# Mutating a minibinder against a VapC family toxin

The target is a type II toxin-antitoxin system VapC family toxin from Methanobrevibacter sp.: MIFLDSSYLKGLIDEKDSFHKKALIVRDEIGEYNELTVINTTVLVETLNFTAKTNSLAGEVYNELKCNNKIVSLTFEDYINSLNLNRWYGNSINYSDCTIINTMFGLGINKIATFDSDFSKIKGINILQSTLVV

The starting binder is a 76-residue minibinder: GFEDLSPAEQERALERSERNYNAMHNMYYYRAEELMEDEGKSAAEAVQIVRDFFQGMYEDEALFELILQVVLNELQ

Here is the predicted structure of the unmutated complex.
Amino acid sequence: MIFLDSSYLKGLIDEKDSFHKKALIVRDEIGEYNELTVINTTVLVETLNFTAKTNSLAGEVYNELKCNNKIVSLTFEDYINSLNLNRWYGNSINYSDCTIINTMFGLGINKIATFDSDFSKIKGINILQSTLVV
Amino acid sequence: GFEDLSPAEQERALERSERNYNAMHNMYYYRAEELMEDEGKSAAEAVQIVRDFFQGMYEDEALFELILQVVLNELQ
Repeated sequence: MIFLDSSYLKGLIDEKDSFHKKALIVRDEIGEYNELTVINTTVLVETLNFTAKTNSLAGEVYNELKCNNKIVSLTFEDYINSLNLNRWYGNSINYSDCTIINTMFGLGINKIATFDSDFSKIKGINILQSTLVV
Repeated sequence: GFEDLSPAEQERALERSERNYNAMHNMYYYRAEELMEDEGKSAAEAVQIVRDFFQGMYEDEALFELILQVVLNELQ
């Protein structure tokens, strides 16, 4: 399984995003793994809030996300575990990212598609990045 | 209670419980492994640091201690 962060999805959806070209390369790398892709309700909300700029309705983007990904609904226990992870790193990793890390640990996922370098601080997580030299 | 749930509701409850267990386990495992690799701690020292840091953060103290013992056994 590979986790998809909202920074990757934003870069993929928006041709004007500074990460758009990198997101397309990462998408091709993800396809090579032939693995299930996963998001949680944190990433869902963040991605749907972004769609206002694309003249797309949230429901249209939701249908695409639902068709292509496993969506993990966070429980109250997930939010509590995420508080403990935030406490370990202090505020060097924001709470939203802690909920992502918690989902990854809960499912044994070690690969994430993201452009947020804060995930590189986390033992057990590998960021998928383009290997092509520009 | 759990026995009053439908079979489908029981399955979802077990899946959520397993995910919660795995999240706690992997949180402690990787924190202990980080201490061992980056600070040269033994497995026992690393797990004790993790125990002291998270002590009192969970209602189920028995589950917390069980998971720490599993992590220690895996890292030794």

The site is mostly helical, covering exposed target residues from E77 to Y89 and from N102 to L107, along with V72 on a strand and S73, T75, K123 and G124 in loops. The binder's first helix lies across it, while its second helix and the following loop meet target N84, R87 and W88.

All structures and binding outcomes here come from computation, not experiment. Each variant is made from and compared with the reference, the best design so far.

## M57S

Q: What happens when M57, in the binder's loop, becomes serine?

A: M57S is predicted to be beneficial and becomes the reference. Methionine rests against target N84 and R87, whereas serine hydrogen-bonds to both. A small hydroxyl probably suits these polar neighbours better than a long hydrophobic chain.

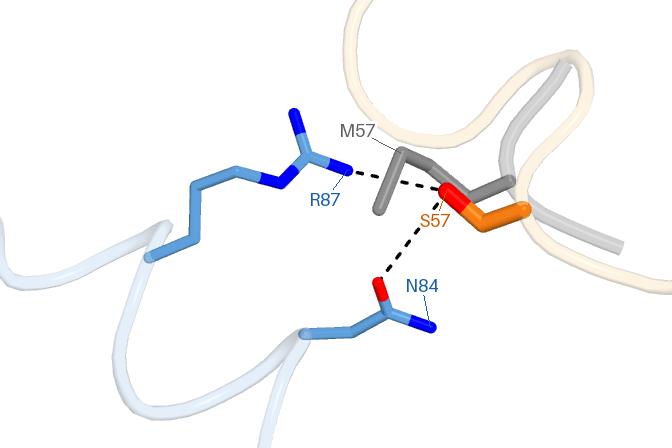
M57S beside target N84 and R87, with the old side chain gray, the new one orange and target residues blue. Here and below, any dashes link polar atoms that lie close in one sampled model; the text goes by what most predictions agree on, which may be fewer bonds.

## Y30L

Q: How does leucine compare with tyrosine at position 30 of the binder's first helix?

A: Y30L scores below the reference. Tyrosine lies against target F105, K123 and G124, but leucine no longer reaches G124. Binder E34 also loses a hydrogen bond to target Y89. The broad ring likely covers this patch better.

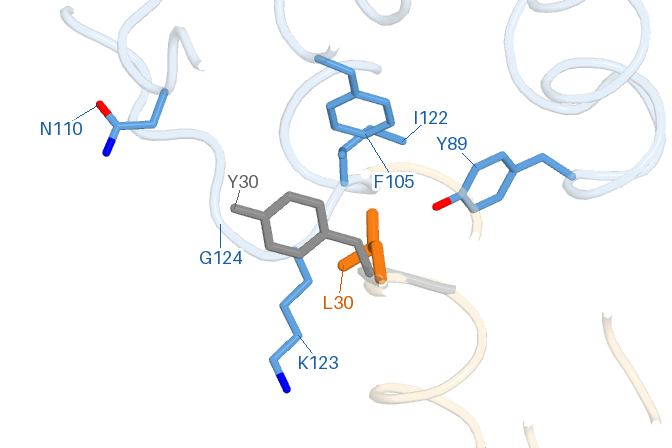
Y30L with nearby target residues, including F105, K123 and G124.

## A23R

Q: What does arginine do in place of A23 in the first helix?

A: A23R is predicted to be severely damaging. Alanine only grazes target N81, N102, F105 and G106. Arginine forms salt bridges with target E77 and D78 and presses against N81 and N102, but binder R16 loses target T75, and binder R19 loses target V72 and S73. The bulk seems to disturb the helix's seating, outweighing the new charge pairs.

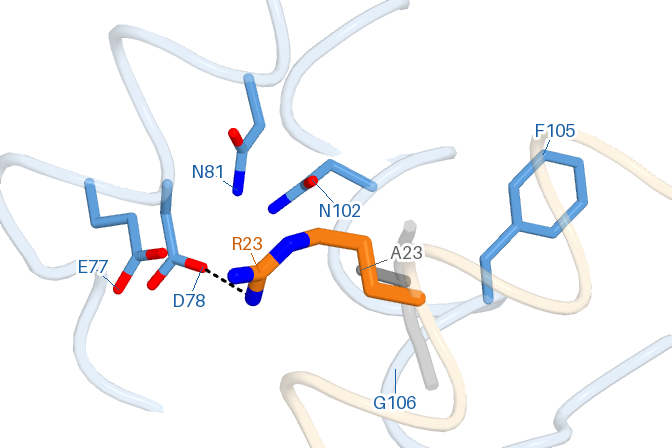
A23R among target E77, D78, N81, N102, F105 and G106.

## L35Y

Q: How does tyrosine fare at L35 in the first helix?

A: L35Y underperforms in silico. Both side chains touch target W88, so the ring finds no new partner. Meanwhile, binder R31 and E34 lose hydrogen bonds to target Y89, and binder S57 loses its bond to target N84. The larger residue may unsettle its surroundings.

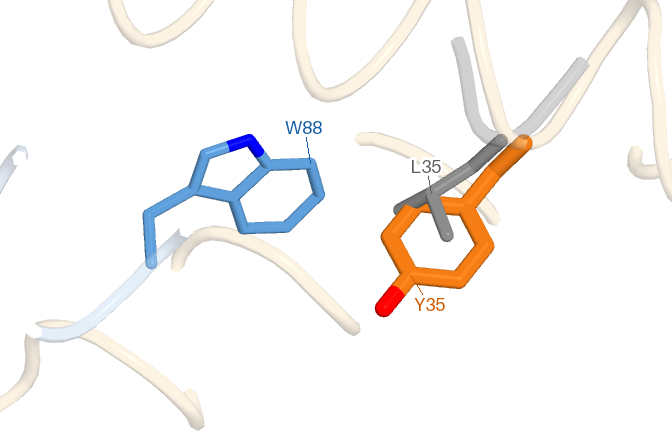
L35Y next to target W88.

## F53Y

Q: What follows from adding a hydroxyl to F53 in the binder's second helix?

A: F53Y ranks lower than the reference. Tyrosine keeps the packing against target R87 and W88 and the bond from its own backbone to R87, and adds a hydrogen bond to R87's backbone. Binder M27 loses touch with target N81, but the contacts do not clearly explain the decline.

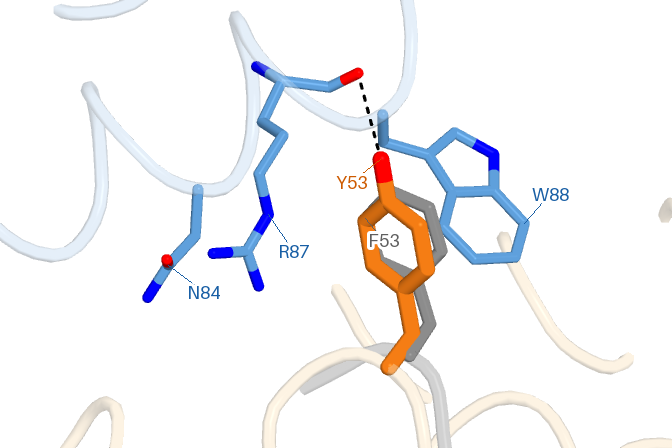
F53Y near target N84, R87 and W88.

## E33L

Q: What if E33 in the first helix becomes leucine?

A: E33L is predicted to be neutral, and the reference stays. Glutamate only brushes target K123 in the reference, while leucine settles against it. Binder M27 again loses target N81. Glutamate's charge appears to matter little here.

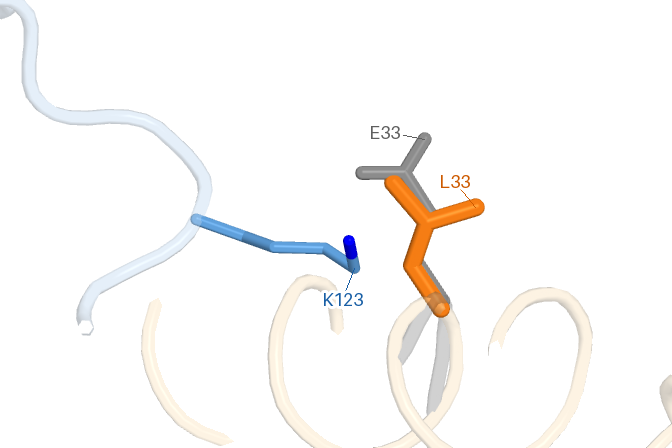
E33L beside target K123.

## S57I

Q: How does isoleucine compare with the serine now at loop position 57?

A: S57I is predicted to be deleterious. Hydrogen bonds to target N84 and R87 give way to simple packing against N84. With both methionine and isoleucine ranking below serine, this position seems to prefer a small polar group.

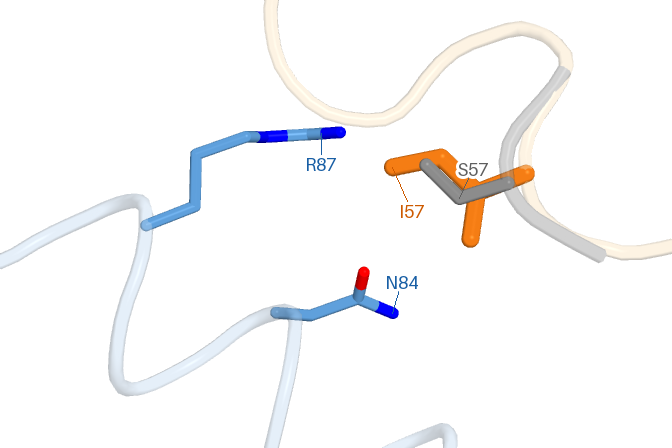
S57I with target N84 and R87.

## L35W

Q: What does tryptophan do at binder position 35?

A: L35W scores below the reference. Like leucine, it contacts only target W88. Binder R31 and E34 lose their bonds to target Y89, and binder M27 loses target N81. Together with L35Y, this suggests that large rings fit poorly here.

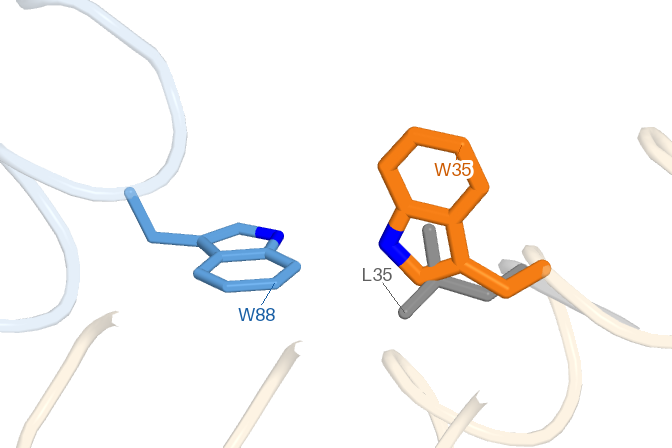
L35W next to target W88.

## M24I

Q: What is the effect of isoleucine at M24 in the first helix?

A: M24I is predicted to be tolerated, without gain, and is not kept. Either residue only skims target N81, suggesting a peripheral position. Binder M27 loses target N81 and binder S57 loses its bond to target N84, with no apparent net cost.

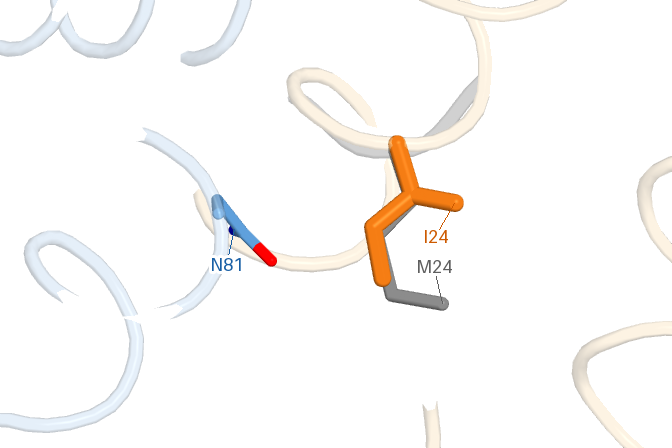
M24I near target N81.

## F53W

Q: How does the design respond to tryptophan at binder position 53?

A: F53W ranks far lower than the reference. Tryptophan keeps phenylalanine's packing against target R87 and W88 and its backbone hydrogen bond to R87, so the contacts do not account for the drop. Given F53Y, enlarging this rigid side chain may strain the fit.

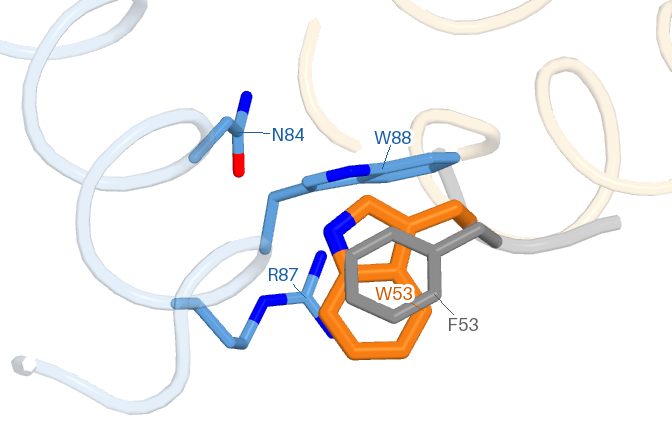
F53W near target N84, R87 and W88.

## E34Q

Q: What happens when E34 in the first helix trades its carboxylate for an amide?

A: E34Q is predicted to be damaging. Glutamate hydrogen-bonds to target W88 and Y89 and lies against K123, whereas glutamine holds no lasting contact with the target. Bonds from binder R31 to target Y89 and binder S57 to target N84 also disappear. The carboxylate, a strong hydrogen-bond acceptor near a positive lysine, probably holds this side chain in place.

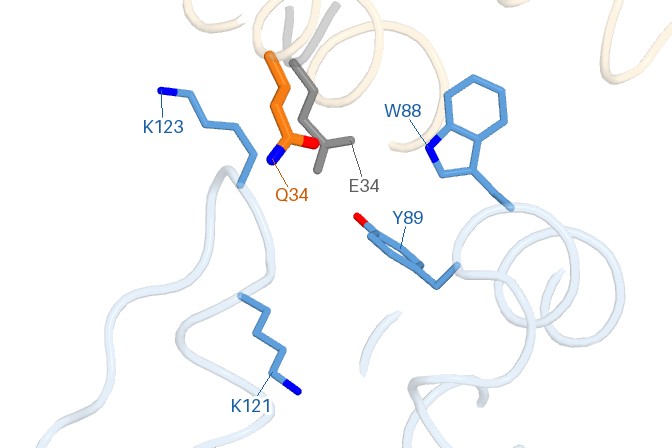
E34Q with target W88, Y89, K121 and K123.

## F54L

Q: How does leucine fare at F54 in the second helix?

A: F54L scores level with the reference, so phenylalanine stays. Leucine keeps the contact with target N84 but gives up W88, and binder M27 loses target N81. The ring's contact with W88 seems dispensable in this design.

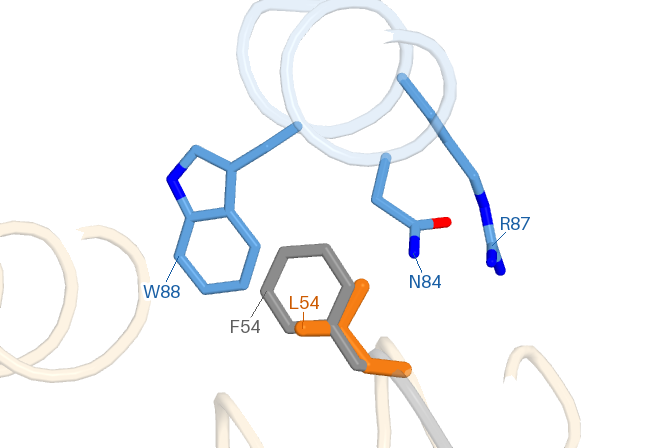
F54L beside target N84, R87 and W88.

## R31M

Q: What does methionine do in place of R31 in the first helix?

A: R31M outperforms the reference in silico and replaces it, carrying S57 forward. Arginine lies against target W88 and Y89 and hydrogen-bonds to Y89; methionine instead nestles against L85 and W88. That hydrophobic fit probably outweighs the lost bonds, which also include binder E34 to target Y89 and binder S57 to target N84. Losing those bonds is therefore unlikely, by itself, to explain earlier declines.

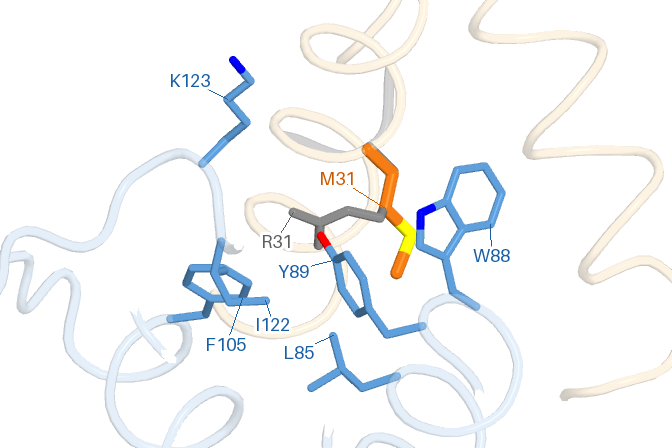
R31M among target residues including L85, W88 and Y89.

## R12E

Q: What comes of reversing the charge at R12 in the first helix?

A: R12E is predicted to be neutral and is not carried forward. Neither arginine nor glutamate stays in contact with the target, which likely explains the indifference.

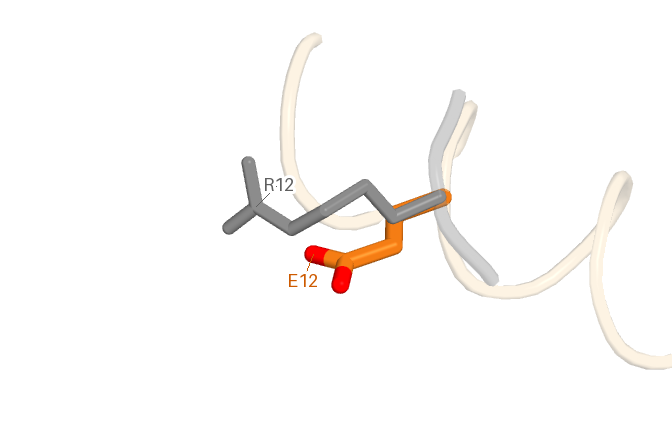
R12E, with no target residue close enough to be drawn.

## F53R

Q: How does arginine compare with phenylalanine at binder position 53?

A: F53R is predicted to be advantageous and joins S57 and M31 in the new reference. Arginine keeps the backbone bond to target R87 and the packing against W88, but no longer packs against R87. Binder F54 takes up that contact, binder Y28 gains a hydrogen bond to target N84, and binder S57 regains its own. Unlike the rings tried here, a flexible chain may let its neighbours settle closer.

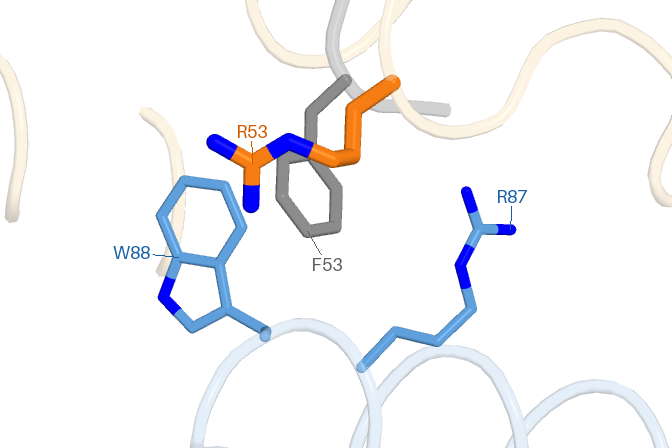
F53R beside target R87 and W88.

## Y58I

Q: What if Y58 in the binder's loop becomes isoleucine?

A: Y58I underperforms in silico. Tyrosine leans on target I80 and hydrogen-bonds to N81 and N84, while isoleucine scarcely reaches N84. Binder M27, Y28 and S57 lose their contacts with target N84 too. Tyrosine's reach and hydroxyl appear to support this polar network.

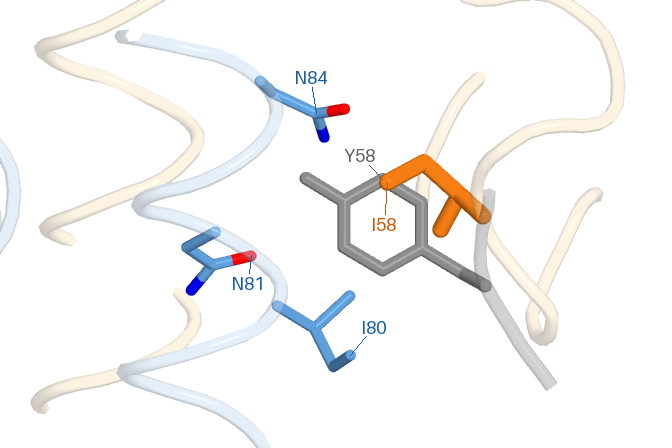
Y58I with target I80, N81 and N84.

## The final design

The best design overall is R31M/F53R/M57S, which ranks far higher than the start and has a confidently predicted interface.

Its sequence is: GFEDLSPAEQERALERSERNYNAMHNMYYYMAEELMEDEGKSAAEAVQIVRDRFQGSYEDEALFELILQVVLNELQ

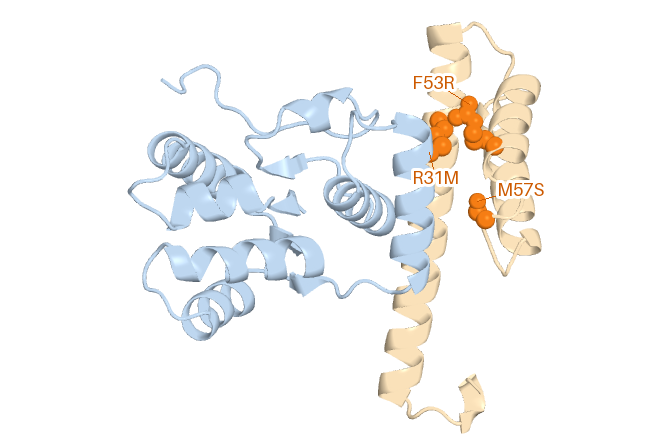
The final complex, with the target pale blue, the binder pale orange and the side chains that differ from the start as orange spheres.

## What this target wants from a binder

Around target L85 and W88, the predictions favor hydrophobic side chains without large rings at binder positions 31 and 35, with methionine and leucine ranking best among those tried. Beside them, they favor a carboxylate at 34, bonding to target W88, and flexible arginine at 53. Target N81 and N84 appear to want hydrogen-bonding partners, supplied by binder N20, Y28, S57 and Y58. Over target F105, K123 and G124, tyrosine at binder position 30 is preferred to leucine.

Binder R19, paired with target D78, and E37, paired with target K123, also carry the modelled interface, as do N22 and N26 on the target backbone and M27 against target L85 and F105. None of these is mutated, so their side-chain needs remain untested.

The predictions disfavor arginine in place of the small A23, larger rings at binder positions 35 and 53, glutamine at 34, and isoleucine at 57 or 58. The mutations tried at 12, 24, 33 and 54 make little difference. An added salt bridge or hydrogen bond does not guarantee better predicted binding, so each is best judged alongside what happens to the rest of the interface.